The target is the protease inhibitor Inh from Pseudomonas.

Target sequence: MASSLVLPSRESLAGQWQLSSSSSPARTCVLELAAQPPMLTGDLECATELLGERPSGWEPTPDGLWLFDQQGSGLVHLNRDGAGYSVSRQQGELTLGRKSRD

Starting antibody Fv, numbered sequentially along each chain: VH: QVQLVQSGAEVKKPGSSVKVSCKASGYSYTYLNINWVRQAPGQGLEYLGIIVTVLQTTNYNEKFKGRVTITADKSTSTAYMELSSLRSEDTAVYYCARLKGYDRGGPEDYAVWGQGTMVTVSS VL: DVVMTQSPLSLPVTLGQPASISCRSSQSLVSSVGKNKLYWFQQRPGQSPRRLIYQASIRDSGVPDRFSGSGSGTDFTLKISRVEAEDVGVYYCMQDYQYPHTFGQGTKLEIK

Predicted structure:
Amino acid sequence: MASSLVLPSRESLAGQWQLSSSSSPARTCVLELAAQPPMLTGDLECATELLGERPSGWEPTPDGLWLFDQQGSGLVHLNRDGAGYSVSRQQGELTLGRKSRD
Amino acid sequence: QVQLVQSGAEVKKPGSSVKVSCKASGYSYTYLNINWVRQAPGQGLEYLGIIVTVLQTTNYNEKFKGRVTITADKSTSTAYMELSSLRSEDTAVYYCARLKGYDRGGPEDYAVWGQGTMVTVSS
Amino acid sequence: DVVMTQSPLSLPVTLGQPASISCRSSQSLVSSVGKNKLYWFQQRPGQSPRRLIYQASIRDSGVPDRFSGSGSGTDFTLKISRVEAEDVGVYYCMQDYQYPHTFGQGTKLEIK
Repeated sequence: MASSLVLPSRESLAGQWQLSSSSSPARTCVLELAAQPPMLTGDLECATELLGERPSGWEPTPDGLWLFDQQGSGLVHLNRDGAGYSVSRQQGELTLGRKSRD
Repeated sequence: QVQLVQSGAEVKKPGSSVKVSCKASGYSYTYLNINWVRQAPGQGLEYLGIIVTVLQTTNYNEKFKGRVTITADKSTSTAYMELSSLRSEDTAVYYCARLKGYDRGGPEDYAVWGQGTMVTVSS
Repeated sequence: DVVMTQSPLSLPVTLGQPASISCRSSQSLVSSVGKNKLYWFQQRPGQSPRRLIYQASIRDSGVPDRFSGSGSGTDFTLKISRVEAEDVGVYYCMQDYQYPHTFGQGTKLEIK
């Protein structure tokens, strides 16, 4: 049977995450995903360099996760990839993975 | 296609309030922010503020802070702008708009404006 | 607030000829990643505004290639290589660098 795509709660995804790109493998951005409101904090200057725009928030989808700017414009949708998220872009693969501490 | 459809024209007396609605259609789940801009007759464009529903934030032009309230109902994909203590100089066409879009595959990639709502303030 | 200044405010142009509109900001619009936070809008008579250009120089989908934007920092230009009758209207620049977003005064383009 195929796995169902269940919308994860913001609470289940909240916490510390690492954003990285294959085009800048030495650069890892530690981000905090808040559940309510769904704000993105942490090393936002690092994230801006990887994304090309400053992220401010996030939203889960059944098959992935959106990052948004301060105006709510979508910057990137990352697809589910194991315990984290990833997407292939022209600039290389972008990966969002949990930090190793719960 | 995403469209922003606004409520109809209003004629108001000074001192009253007006509430203009802005419904997103065409994409039932991709609409997450709305800017409000007005244009007095024969004049240029003036920014009022924004609501970003996914982030649960608003930002108002301080010129209008205290008189303007921007809200949204995510379940109906409708944003609202209420302007209180109306004066004759508030006579304008009021637009809702997505001013920012990316050509990079985000859900809100394109800029789009509503058709405008004429608000006339006269005694 | 960032002050946006357009020139000219009135631009009569002969059909088929080029047009050029200047926009200057009171401060740099360059983001930390080198992007110019400057938009151009067109408002045809009786219509809502329409975005033409974002990031100073990138045309929106469906905008004819006779429209081009250039400039960086505080000095920006919108050019129309060959003006057509449908280009009549008012053109606004807008900064998206900081809140509140602010517009230039508008440039009214007319056919002579």

All structures and binding outcomes here are computed predictions, and none has been measured.

## Step 1: heavy 33 and light 32

Heavy N33->D together with light S32->V ranks far worse than the starting design, our initial reference. Heavy N33 hydrogen-bonds to the backbone of target Q71 and G72, while light S32 only grazes target T48. The variant cannot be placed reliably. Aspartate lacks asparagine's side-chain hydrogen-bond donor, a plausible cause, but the two mutations cannot be judged separately.

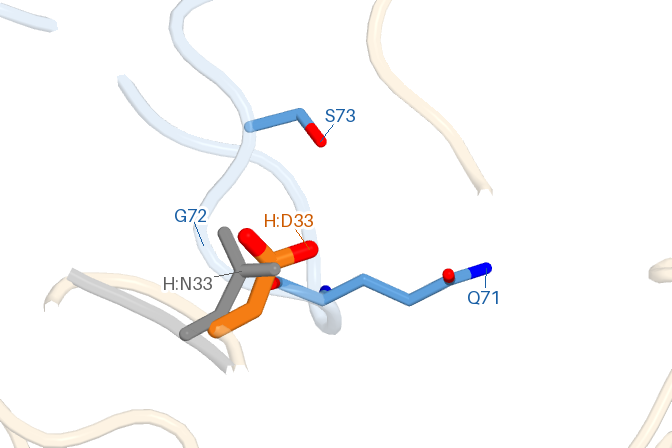
Heavy N33->D is overlaid on the reference pose, with the old side chain gray, the new one orange, and target Q71, G72 and S73 blue. Each close-up shows one of several predicted models, with close polar atoms joined by dashes; only those that persist from model to model count as bonds in the text.

## Step 2: light 33

With light V33->I, the design ranks worse. The valine rests against target T48, a helix residue, and G52, in a loop. Isoleucine adds just a methylene group, so space may be tight, although the variant's pose is too uncertain to confirm this.

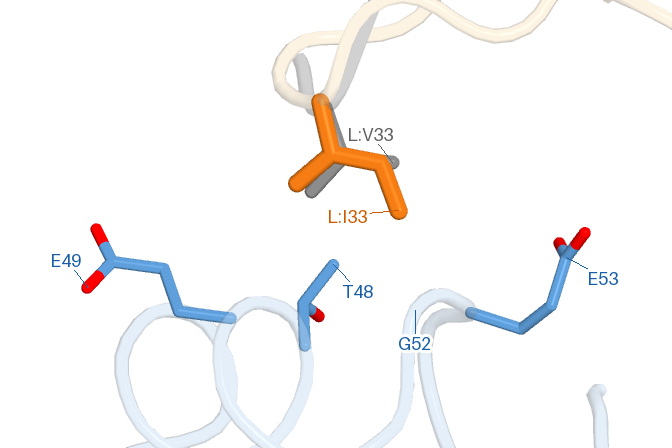
Light V33->I is overlaid on the reference pose beside target T48, E49, G52 and E53.

## Step 3: heavy 100

Heavy K100->N, in CDR-H3, ranks far worse. The lysine forms a salt bridge with target D69 and lies against target Q71. No dependable pose emerges with asparagine, which probably has neither the reach nor the charge that this acidic site calls for.

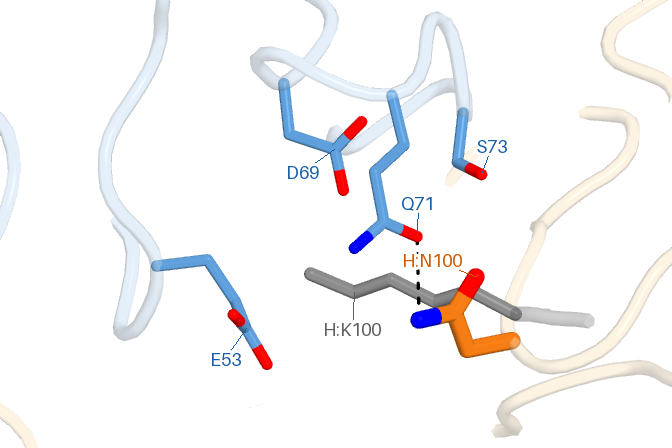
Heavy K100->N is shown with target E53, D69, Q71 and S73.

## Step 4: heavy 33

The mutation heavy N33->E ranks worse. Glutamate merely brushes target Q71 and G72, without asparagine's hydrogen bonds to their backbone, and the antibody shifts. Heavy V54 and Y102 pick up target P38 and W66 respectively, but heavy I50 leaves target Q71 and heavy K100 loses its salt bridge to target D69. A short, neutral amide seems to suit this loop better.

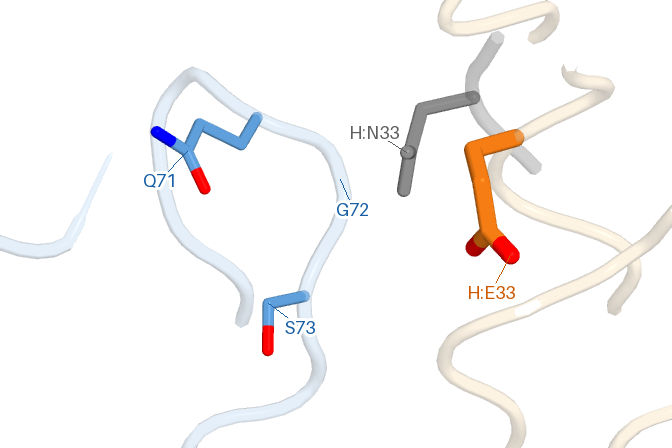
Heavy N33->E appears beside target Q71, G72 and S73.

## Step 5: heavy 50 and 102

Combining heavy I50->V and Y102->L gives a design that ranks worse. Valine loses the isoleucine's contact with target Q71. The tyrosine hydrogen-bonds to target D69 and spreads across E53, S73, G74 and L75, whereas leucine meets only target W66 and G74. Either reduction in size could be responsible.

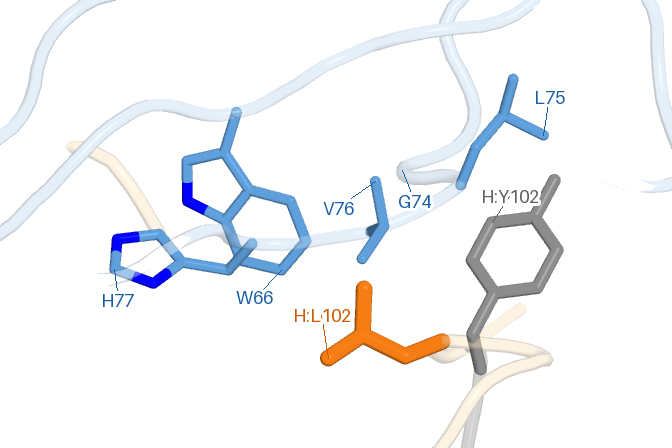
Heavy Y102->L is shown with target W66, G74, L75, V76 and H77, the reference overlaid on the new pose.

## Step 6: light 33

Light V33->R ranks far worse. The valine's packing against target T48 and G52 gives way to an uncertain pose. Arginine might seem a good partner for nearby target E49 and E53, but this result and step 2 suggest that compact size matters more here.

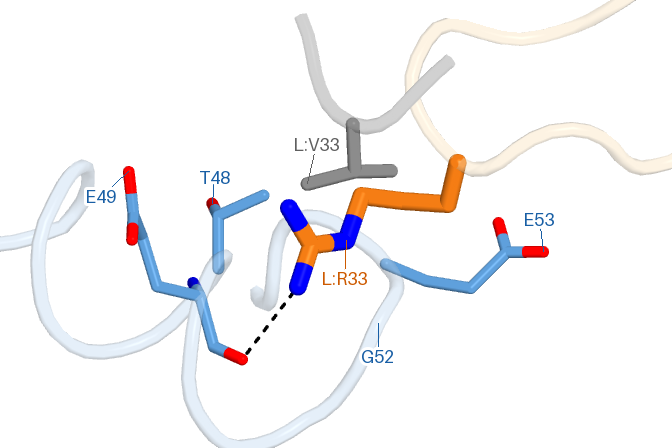
Light V33->R is drawn with target T48, E49, G52 and E53.

## Step 7: heavy 56 and 107

Heavy Q56->E with P107->G ranks about level with the reference, which remains the starting design. The glutamine's hydrogen bond to target Q36 disappears, as does the proline's faint contact with target G74, and neither replacement makes a lasting contact. Both interactions appear dispensable, unless the mutations offset each other.

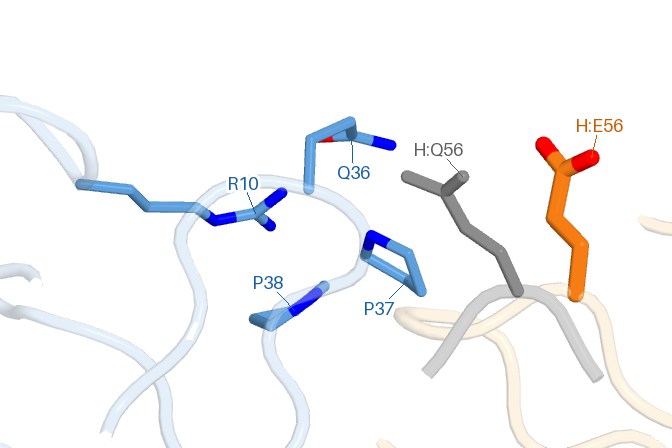
Heavy Q56->E is shown near target R10, Q36, P37 and P38.

## Step 8: heavy 108

The charge reversal heavy E108->K ranks better, and this variant becomes the reference. Neither side chain at this CDR-H3 position touches the target consistently, and heavy N33 loses its hydrogen bond to the backbone of target G72. The contacts do not explain the gain, though added positive charge may complement the acidic site from a distance.

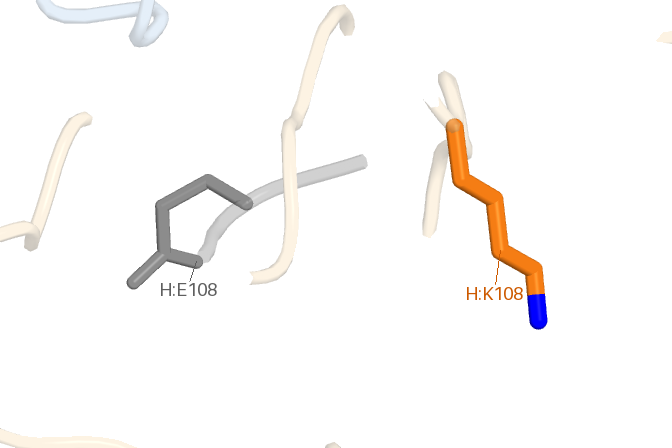
Heavy E108->K is shown with the reference overlaid on the new pose and no target residue close enough to draw.

## Step 9: light 31

Adding light S31->T ranks better, and the mutation is carried forward. Neither residue engages the target steadily, but contacts change elsewhere in CDR-L1. Light V33 gains packing with target E49, while light K35 settles against target G52 and loses its salt bridge to E53. The branched threonine may act by adjusting the loop's shape.

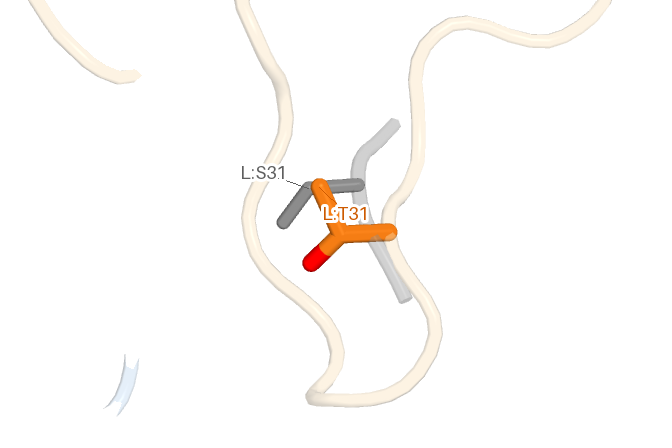
Light S31->T is shown with no target residue within drawing range.

## Step 10: heavy 33

Against the updated reference, heavy N33->L ranks far worse. Leucine touches target W66, G72 and S73 but cannot make asparagine's hydrogen bond to the Q71 backbone. The antibody moves: light Y99 gains target Q71, while heavy L55 leaves target S56 and G57, and heavy Q56 releases target Q36. As in step 4, the amide's hydrogen bonding appears to help fix the pose.

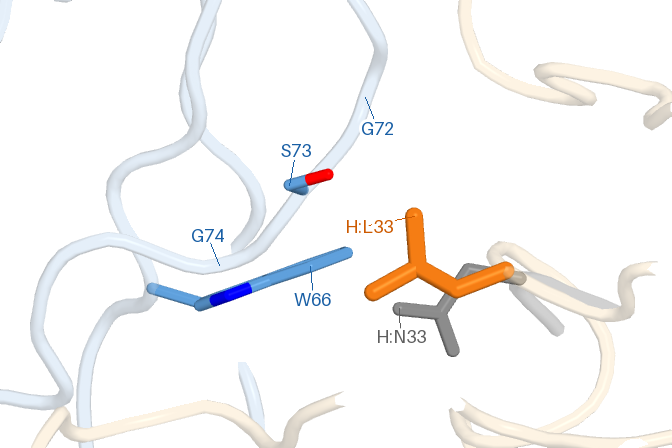
Heavy N33->L is drawn with target W66, G72, S73 and G74, the reference overlaid on the new pose.

## Step 11: light 99

Light Y99->K, in CDR-L3, ranks far worse. Tyrosine lies against target Q70, whereas lysine finds no stable partner and the pose changes. Heavy L55 trades target S56 and G57 for F68, which heavy Y31 no longer touches, although light K35 regains its salt bridge to target E53. A flexible, charged side chain is apparently a poor substitute for the flat ring.

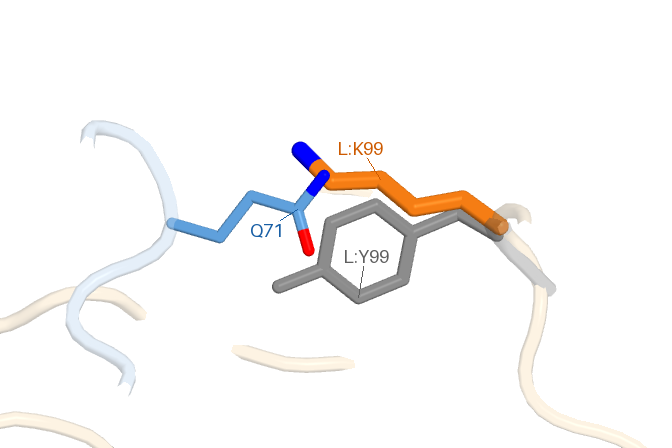
Light Y99->K appears with target Q71, the reference overlaid on the new pose.

## Step 12: heavy 58 and light 101

The pair heavy T58->I and light H101->F ranks better and joins the reference. Histidine only skims target Q71, while phenylalanine packs against it. Heavy 58 has no persistent target contact in either form. Elsewhere, heavy Q56 gains packing with target P38, and light K35 recovers its salt bridge to target E53. Closer packing around Q71 is an attractive explanation, but neither mutation is tested alone.

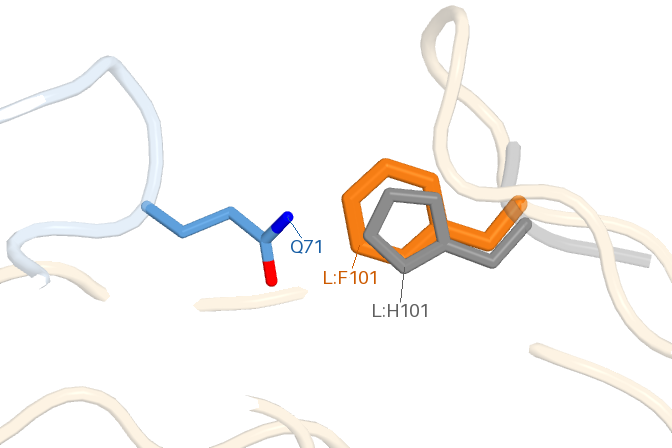
Light H101->F is shown beside target Q71.

## Step 13: light 99

With light Y99->W, the design ranks far worse. In this reference, the tyrosine both rests on target Q70 and hydrogen-bonds to its backbone, and tryptophan maintains neither interaction. Taken with step 11, this suggests that tyrosine's particular shape and hydroxyl matter, and that aromatic character alone is insufficient.

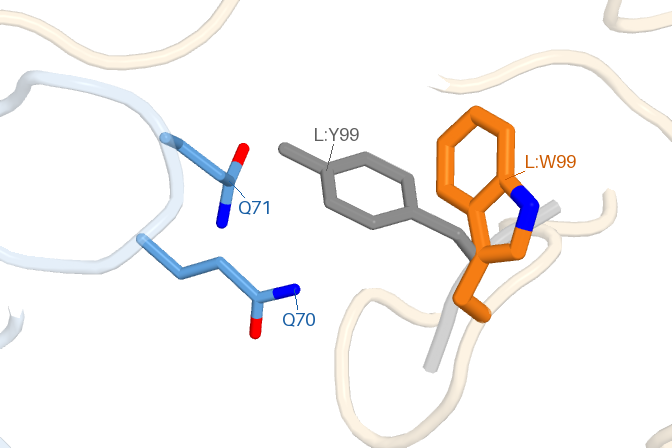
Light Y99->W is drawn with target Q70 and Q71.

## Step 14: heavy 31 and light 96

Heavy Y31->S combined with light D96->H ranks far worse. The tyrosine covers target W66 and F68, both strand residues, while serine reaches only F68. Histidine retains the aspartate's hydrogen bonding to target Q71. Heavy N33 and Y102 gain packing with target G72 and L75 respectively, and light V33 loses target G52. The cost could come from reduced aromatic packing, from altered size and charge at light 96, or from both.

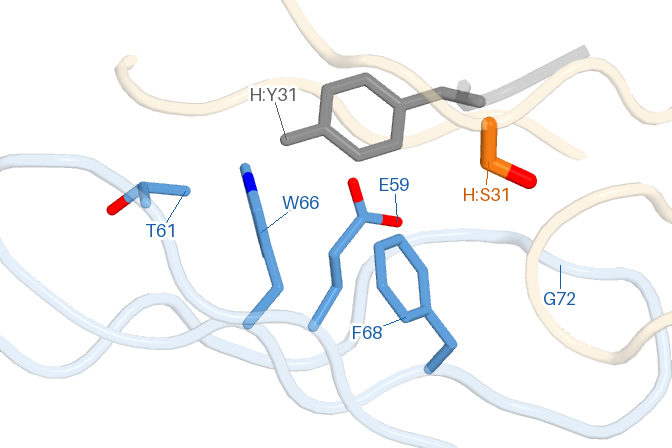
Heavy Y31->S is shown with target E59, T61, W66, F68 and G72.

## Step 15: heavy 54

The CDR-H2 mutation heavy V54->N ranks far worse. Valine sits against target E59 and F68; asparagine keeps F68 and hydrogen-bonds to the backbone of target G72. Heavy N33 also bonds to that backbone, and heavy Y31 to target E59, while heavy K100 loses its packing with target Q71. The added hydrogen bonds may not repay the lost packing and the cost of stripping water from an amide.

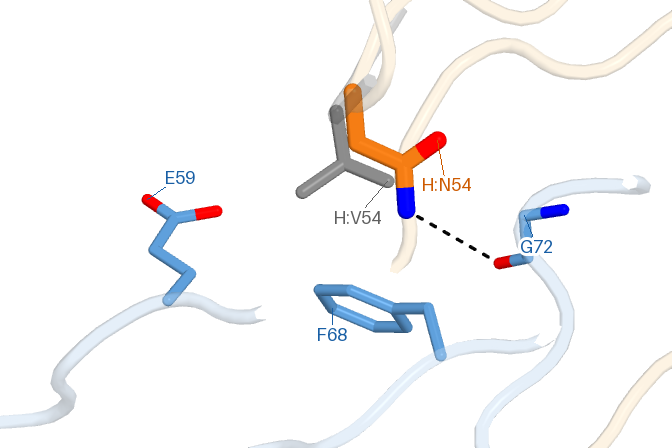
Heavy V54->N appears beside target E59, F68 and G72.

## What the predictions favor

The best design is the reference from step 12, which carries heavy T58->I and E108->K with light S31->T and H101->F. It ranks far better than the start, and its interface is predicted with confidence.

Final sequence: VH: QVQLVQSGAEVKKPGSSVKVSCKASGYSYTYLNINWVRQAPGQGLEYLGIIVTVLQTINYNEKFKGRVTITADKSTSTAYMELSSLRSEDTAVYYCARLKGYDRGGPKDYAVWGQGTMVTVSS VL: DVVMTQSPLSLPVTLGQPASISCRSSQSLVTSVGKNKLYWFQQRPGQSPRRLIYQASIRDSGVPDRFSGSGSGTDFTLKISRVEAEDVGVYYCMQDYQYPFTFGQGTKLEIK

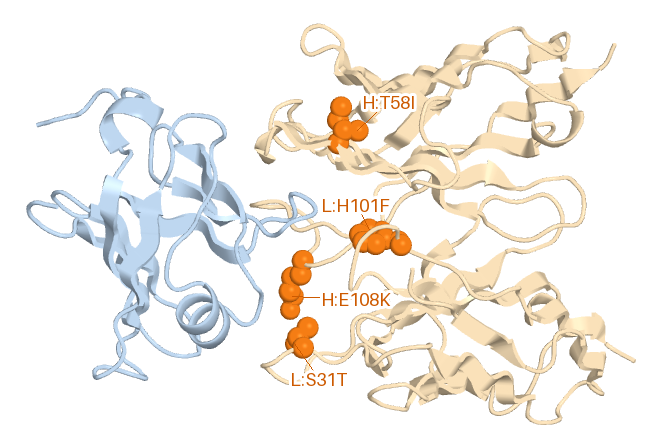
The final complex shows the target in pale blue and the binder in pale orange, with side chains that differ from the start as orange spheres.

The predictions favor a binder that encloses target Q71. Heavy N33 and light D96 supply hydrogen bonds, heavy I50, heavy V52 and light F101 supply nonpolar packing, and light Y99 holds the neighboring target Q70. The target's aromatic patch, W66 and F68, is best met by rings and compact nonpolar groups, here heavy Y31, Y102 and V54.

The acidic surface favors long, positive side chains. Heavy K100 pairs with target E53 and D69, light K35 and K37 with target E53, and heavy R104 with target D63. Away from direct contact, lysine is preferred to glutamate at heavy 108, and threonine to serine at light 31.

For predicted binding, the changes to avoid are acidic or nonpolar replacements for heavy N33, asparagine at heavy 54 or 100, side chains larger than valine at light 33, and lysine or tryptophan in place of light Y99. Extra charge, bulk or hydrogen bonds seem to help only where they preserve the fit around the target's loops.